# Side-chain swaps in a minibinder against a CheW-like protein

The starting design is a 69-residue minibinder with three helices, modelled against a CheW-like domain-containing protein from *Spiribacter halobius*.

Target sequence: MGAARSSKPMSDDASPVRSLLIPVSGEDILLPGAVVAEVTGYVEPEGDGSPDEGVIGTATWRGQRLPVAALTGLGEEGQREPGARARLVVLKGVSNHPELPYFGIVADDIPRPLSVQAQTIESLSHDDLPEGMLACVLANGEPAYIPDVEALEAKVHRALARESKVQG

Starting binder sequence: QYLYALDESPSPDDEAFYLDNLPEMKRLLRLVFAGDRRDPAQGARQARRFDARFEAAFERFRRRRRARQ

Predicted complex (target, then binder):
């Protein structure tokens, strides 16, 4: 394939990254819009989940079932028992697992759009990041964490594999 | 209710589904790490590290897709 590197003009690397600030457990996380499939109304996830892997339960979205996971490094209580303004944020899978094209996280409130540019983002300390976070930034004056979505996906995928073996 | 939706997203069975999200995640992390004013050399090293993770993840995607054919 290789086209991703060879087909991207140099100007694409300088362009802003369209992103969302997503409130989770009283913090903000920052993700590119391309990773987010949809922000929709919260519905309480069903089932017991997989607490060891941070999976809260299962939601129905666009006629399909998807797991809902906690960002465990930010504390799970508010994500398991969210307030009245909560949203379901549906993320895209990044590892081509056919059984896990999408998975959800729980936001405290409506995510906010943000265009990220070099002059509007500032790195903060990286040494004491919560589990599962890659960076801490100041984005348009607001502190936010950037989560490791590949690692989160891997936790969810392991939980699905364990359920299949146990029940299967 | 406010909804953020990516209209006309590719199918998960399509390579394009994965080509858009990983490169944008990489671009975001490069802006963060390459612009680290407190330790620019560390920021540059982290940006190169995430370039390598992106290439490895993308190659894993291609291997899985080839194996499924």
């Amino acid at each position: 394939m290789g086209a991703a590197r060879s087909s991207k003009p140099m100007s694409d690397d300088a362009s802003p990254v369209r992103s969302l600030l997503i409130p989770v457990s009283g913090e903000d996380i920052l993700l590119p819009g391309a990773v987010v499939a949809e922000v929709t109304g919260y519905v309480e996830p069903e089932g017991d989940g997989s607490p060891d892997e941070g999976v809260i339960g299962t939601a129905t979205w666009r006629g399909q079932r998807l797991p809902v996971a906690a960002l465990t490094g930010l504390g799970e209580e508010g994500q398991r028992e969210p307030g009245a303004r909560a949203r379901l944020v549906v993320l895209k899978g990044v590892s081509n697992h056919p059984e896990l094209p999408y998975f959800g996280i729980v936001a405290d409130d409506i995510p906010r759009p943000l265009s990220v540019q070099a002059q509007t983002i500032e790195s903060l300390s990286h040494d004491d990041l919560p589990e599962g976070m890659l960076a801490c930034v100041l984005a348009n004056g607001e502190p936010a964490y950037i989560p490791d979505v590949e690692a989160l996906e891997a936790k969810v995928h392991r939980a699905l594999a364990r359920e299949s073996k146990v029940q299967g | 209710q406010y909804l953020y939706a990516l209209d006309e997203s590719p199918s998960p069975d399509d390579e394009a589904f994965y080509l858009d999200n990983l490169p944008e995640m990489k671009r975001l992390l490069r802006l963060v790490f390459a612009g680290d004013r407190r330790d620019p050399a560390q920021g540059a090293r982290q940006a190169r590290r995430f370039d390598a993770r992106f290439e490895a993840a993308f190659e894993r995607f291609r291997r899985r897709r080839r194996a499924r054919q």

The binder's second helix forms most of the interface, running from the target's Lys92 and Val94, past Pro32, to Ile121, Val137 and Ile146. The first helix rests on the target's Ala37 and Ile110, while the third forms salt bridges with its Asp148 and Glu150. All structures and outcomes here are model predictions, and experiments might show something different.

Each candidate carries one or two swaps in the binder and is compared with the current lead, initially the starting design.

## The central helix and its flanking helices

The first candidate changes alanine 5 to leucine and glutamate 24 to arginine. Ala5 grazes the target's Ala37, and Glu24 lies against its Pro32 and Ala34. The predicted effect is unfavorable for binding. The model cannot place this variant reliably, so its contacts are unknown. Added bulk or the reversed charge could be responsible, and neither swap is kept.

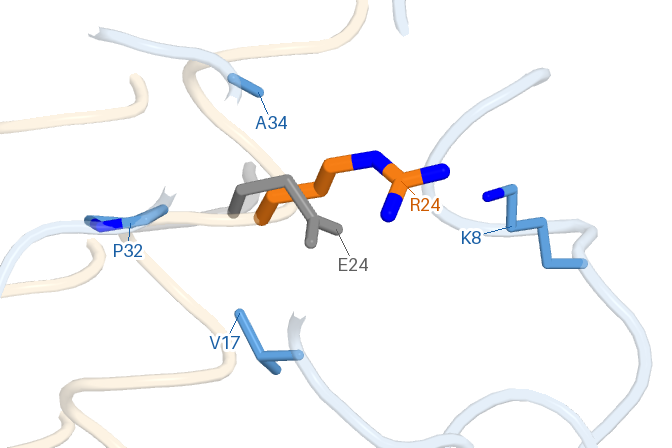
Glutamate 24 to arginine near the target's Val17, Pro32 and Ala34, with the old side chain gray, the new one orange and target residues blue. The close-ups each come from a single predicted structure, whose polar contacts are dashed; the text goes by what most predictions agree on, which may be fewer bonds.

The next swap, glutamate 55 to glutamine, alters a third-helix residue with no persistent target contact. Seemingly, the variant's predicted affinity is about the same as the current lead's. Gln55 only brushes the target's Arg5, and a new hydrogen bond from binder Ser9 to target Lys92 brings no clear benefit. Glu55 stays.

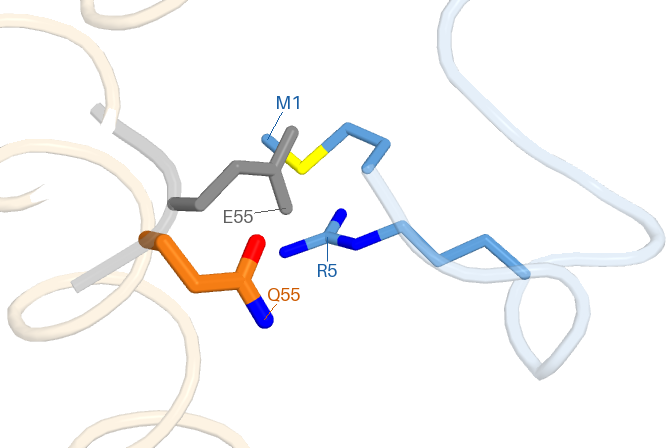
Glutamate 55 to glutamine, with the target's Met1 and Arg5.

Tyrosine 2 to isoleucine replaces a first-helix ring that rests on the target's Ile110. The swap is predicted to be binding-neutral. Ile2 finds no lasting partner, which suggests that the ring's contact contributes little. The current lead is unchanged.

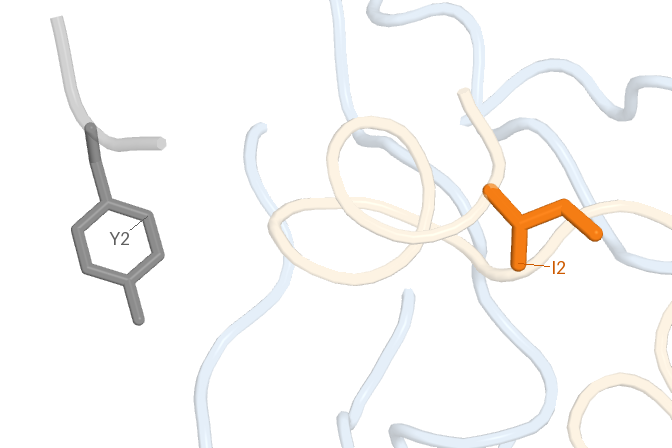
Tyrosine 2 to isoleucine, with the old binder overlaid on the new pose and no target residue near enough to draw.

Valine 32 to asparagine affects the end of the second helix, where valine sits among the target's Ile121, Val137 and Ile146. The computed effect on binding is unfavorable, and the variant's placement is uncertain. An amide among these hydrocarbon side chains would probably shed water without gaining hydrogen bonds in return. Val32 is retained.

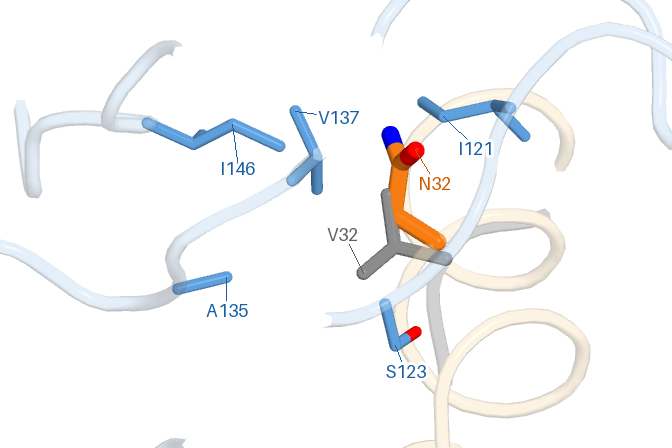
Valine 32 to asparagine, overlaid on the earlier pose beside the target's Ile121, Val137 and Ile146.

## Around the target's Lys92 to His97 segment

Arginine 64 to glutamate reverses a third-helix charge in glancing contact with the target's Ser95, Asn96 and His97. This variant's modelled affinity appears higher than the current lead's. Glu64 has no regular target partner; elsewhere, binder Ser9 gains a hydrogen bond to target Lys92, and binder Tyr18 loses one to target Asn96. These contacts do not explain the result, though glutamate may relieve repulsion within the arginine-rich helix. The candidate becomes the current lead.

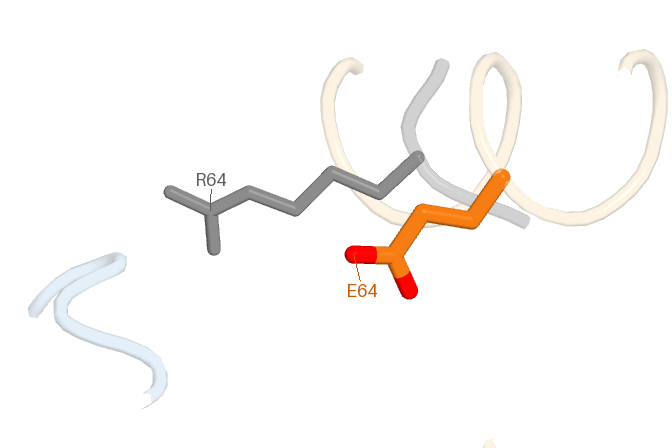
Arginine 64 to glutamate, with the old binder overlaid on the new pose and no target residue within drawing range.

Asparagine 21 to glutamine lengthens a second-helix side chain that touches the target's Val35 and Lys92 and hydrogen-bonds to its Gly93 backbone. The swap is a large predicted gain for binding. Gln21 preserves these interactions and also reaches target Val94, while binder Phe54 settles against target Leu134 and the Ser9 hydrogen bond disappears. The extra methylene plausibly adds nonpolar contact while letting the amide meet the backbone comfortably. Gln21 joins Glu64 in the current lead.

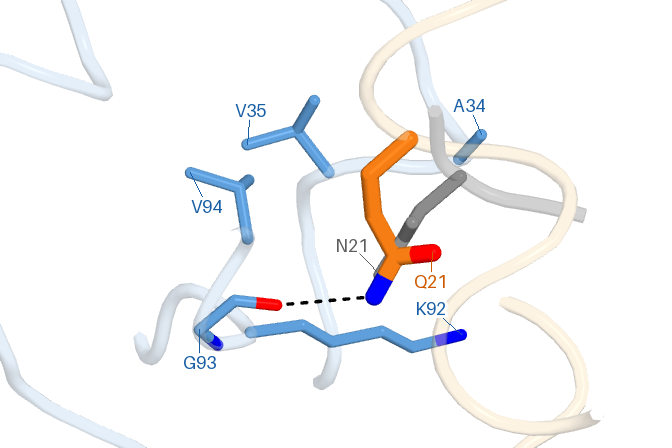
Asparagine 21 to glutamine among the target's Val35, Lys92, Gly93 and Val94.

The following candidate pairs tyrosine 18 to phenylalanine with arginine 60 to tyrosine. Tyr18 lies on the target's Gly93 and Val94, and Arg60 forms a salt bridge with its Glu150. The predicted effect is strongly unfavorable for binding. The binder shifts, leaving Phe18 in faint contact and Tyr60 against target Asn96 without the salt bridge. Binder Arg53 also loses its bridge to target Asp148, and binder Arg27 its hydrogen bond to target Ser15. Either swap could start this loosening, and both are discarded.

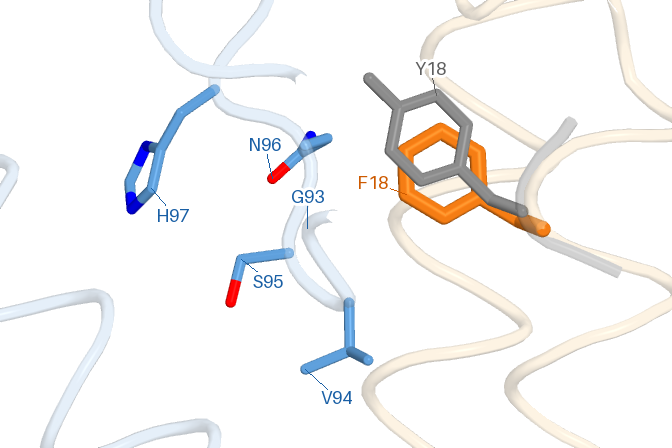
Tyrosine 18 to phenylalanine beside the target's Gly93, Val94, Ser95 and Asn96.

Alanine 57 to isoleucine enlarges a third-helix residue that just reaches the target's Glu150. Relative to the current lead, the computed affinity seems lower. Ile57 leans on target Asn96, but the binder's Tyr18, Gln21 and Met25 lose touch with the target's Gly93, Val94 and Val149, respectively. Although contacts form elsewhere, the branched side chain may disturb the seating of the second helix. Ala57 remains.

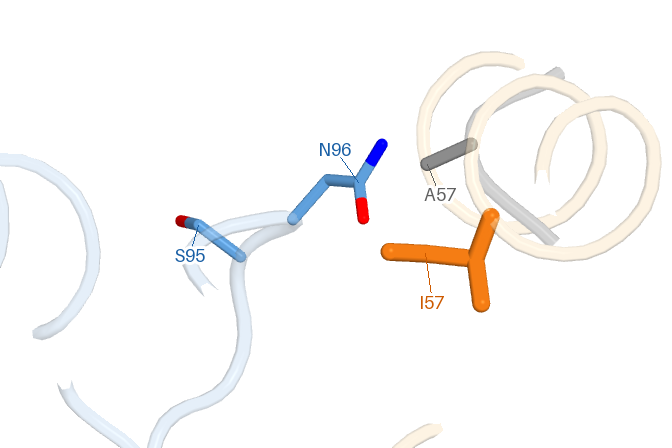
Alanine 57 to isoleucine near the target's Ser95 and Asn96, with the old binder overlaid on the new pose.

## The rim of the interface

Aspartate 20 to threonine modifies a second-helix residue that skims the target's Ala34. The model predicts a binding-neutral swap. Thr20 makes the same marginal contact, so the charge here probably matters little, and the swap is not adopted.

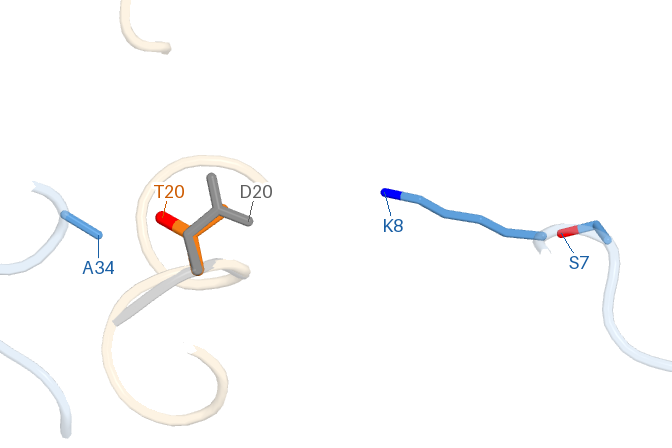
Aspartate 20 to threonine, with the target's Ser7, Lys8 and Ala34.

Glutamine 1 to asparagine is then combined with glycine 35 to tyrosine. Gln1 grazes the target's Val39, while Gly35, in the loop after the second helix, has no consistent partner. The predicted effect is favorable for binding. Asn1 brushes target Arg18, Tyr35 rests on target Ala118, and binder Asp36 gains a hydrogen bond to target Ser123, though binder Leu29 leaves target Leu134. The ring may steady the loop, but the credit cannot be divided between the swaps. Both enter the current lead.

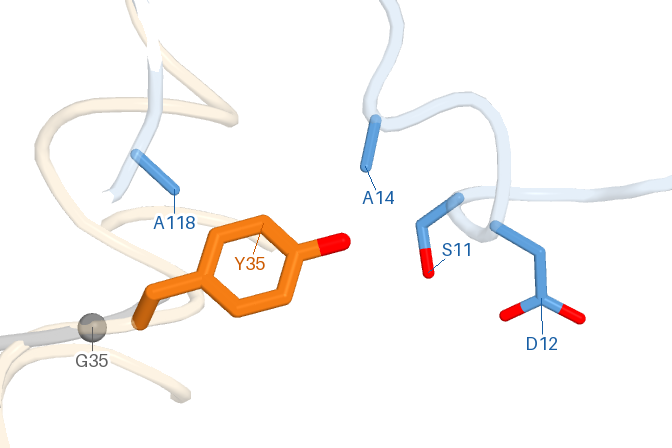
Glycine 35 to tyrosine near the target's Asp12, Ala14 and Ala118.

Alanine 16 to glutamine and glutamine 46 to isoleucine alter the second and third helices at positions that make no sustained target contact. The variant's predicted affinity is much lower than the current lead's. Neither new residue engages the target. Binder Arg37 gains a salt bridge to target Glu122, while the Asp36 hydrogen bond and Phe54's contact with target Leu134 vanish. An indirect change in helix arrangement is conceivable, but the contacts offer no clear cause. The pair is dropped.

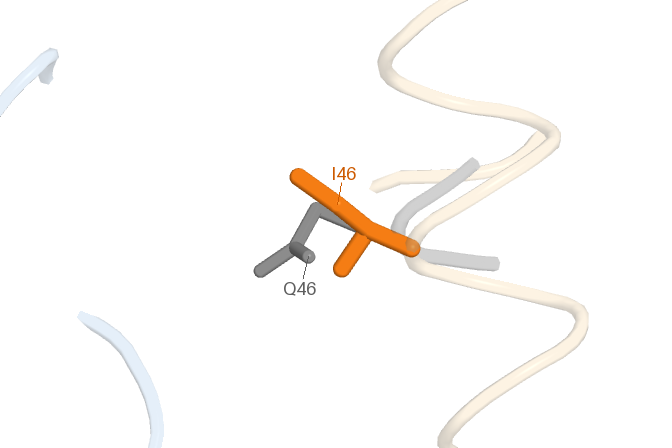
Glutamine 46 to isoleucine, with no target residue close enough to show.

Alanine 41 to glutamate adds a charge at a third-helix position that stays clear of the target. In the model, this swap is binding-neutral. Glu41 likewise stays clear, presumably facing solvent, and the current lead keeps alanine.

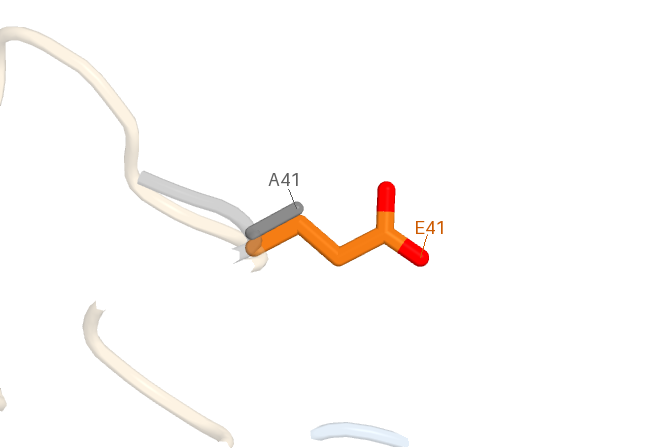
Alanine 41 to glutamate, with no target residue near enough to appear.

## The binder's connecting loop and chain ends

Tyrosine 35 to lysine replaces the loop ring that covers the target's Ala118. The computed effect on binding is strongly unfavorable. Lys35 hydrogen-bonds to the Ala118 backbone and touches target Ile121, yet binder Leu31 parts from target Val17 and the Asp36 hydrogen bond is lost. A flexible, charged chain apparently supports this region less well than a broad ring, despite its own new hydrogen bond. Tyr35 stays.

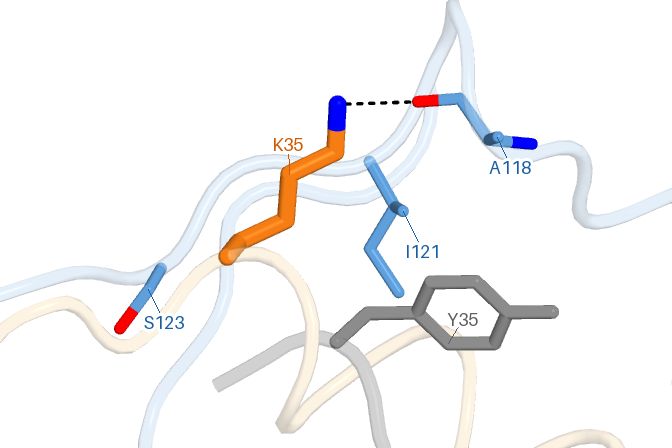
Tyrosine 35 to lysine by the target's Ala118, Ile121 and Ser123, with the old binder overlaid on the new pose.

Phenylalanine 61 to valine shrinks a third-helix side chain lying against the target's Ser95 and Asn96. The modelled affinity is seemingly level with that of the current lead. Val61 keeps the same partners, suggesting that this polar edge does not need a ring. The swap is not carried forward.

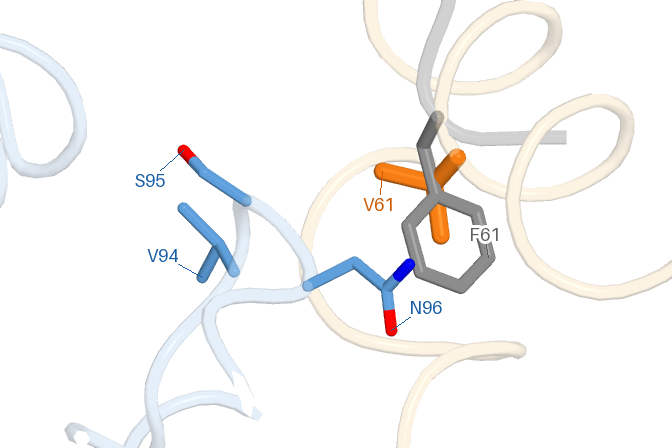
Phenylalanine 61 to valine alongside the target's Val94, Ser95 and Asn96.

Asparagine 1 to serine shortens the N-terminal residue, which lightly touches the target's Arg18. The swap is a predicted loss for binding. Ser1 has no stable partner, and binder Leu6 comes away from target Ala37. Asparagine may help position the first helix, though such faint contact is thin evidence. Asn1 is kept.

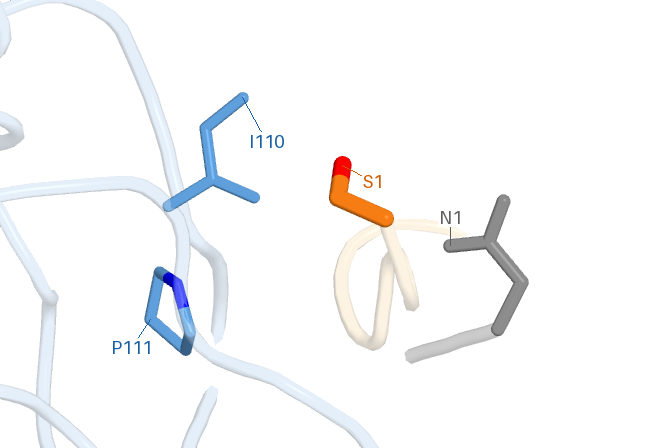
Asparagine 1 to serine, with the target's Ile110 and Pro111 and the old binder overlaid on the new pose.

Arginine 60 to phenylalanine changes the third-helix residue that forms a salt bridge with the target's Glu150. The predicted effect is unfavorable for binding. Phe60 finds no enduring contact, and binder Leu29's return to target Leu134 does not compensate. As with the earlier tyrosine, a neutral ring cannot pair with the carboxylate, which probably accounts for the loss here and some of the larger loss there. Arg60 remains.

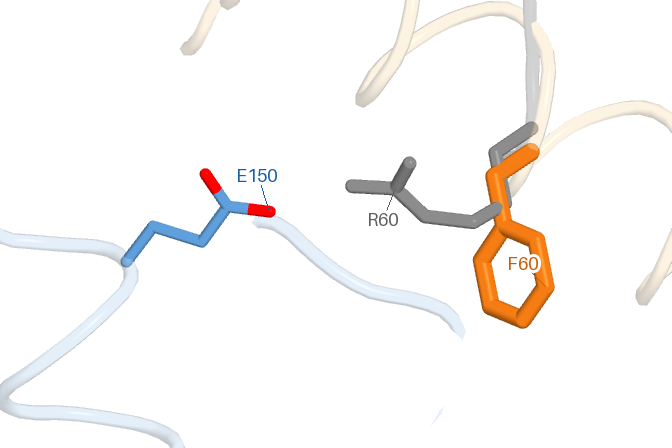
Arginine 60 to phenylalanine, with the target's Glu150.

## What the target asks of a binder

The best design overall combines glutamine 1 to asparagine, asparagine 21 to glutamine, glycine 35 to tyrosine and arginine 64 to glutamate. Its predicted binding is much stronger than the starting design's, and the interface is modelled with confidence.

Final binder sequence: NYLYALDESPSPDDEAFYLDQLPEMKRLLRLVFAYDRRDPAQGARQARRFDARFEAAFERFRRERRARQ

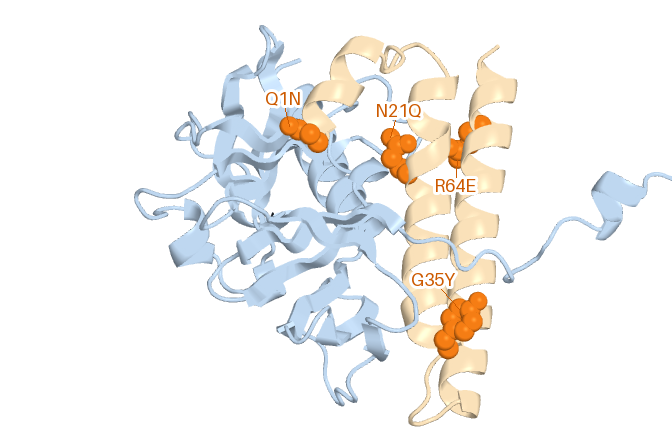
The final complex, with the target pale blue, the binder pale orange and side chains that differ from the start as orange spheres.

The predictions favor a second helix with a nonpolar face. The binder's Val32 fits against the target's Ile121 and Val137, supported by Met25, Leu28 and Leu31, which were never varied. At binder position 21 they favor glutamine, long enough to touch target Val94 while hydrogen-bonding to the Gly93 backbone. At the edges they favor tyrosine at binder position 35 over target Ala118, and arginine at 60 opposite target Glu150. Glutamate at 64 and asparagine at 1 are also preferred, for less evident reasons.

Binder positions 2, 20, 41, 55 and 61 tolerate the swaps tried. The predictions argue against a polar amide at 32, lysine at 35, branched bulk at 57, an aromatic ring at 60 and serine at 1. They also disfavor Leu5 with Arg24, Phe18 with Tyr60, and Gln16 with Ile46, though these are judged only as pairs.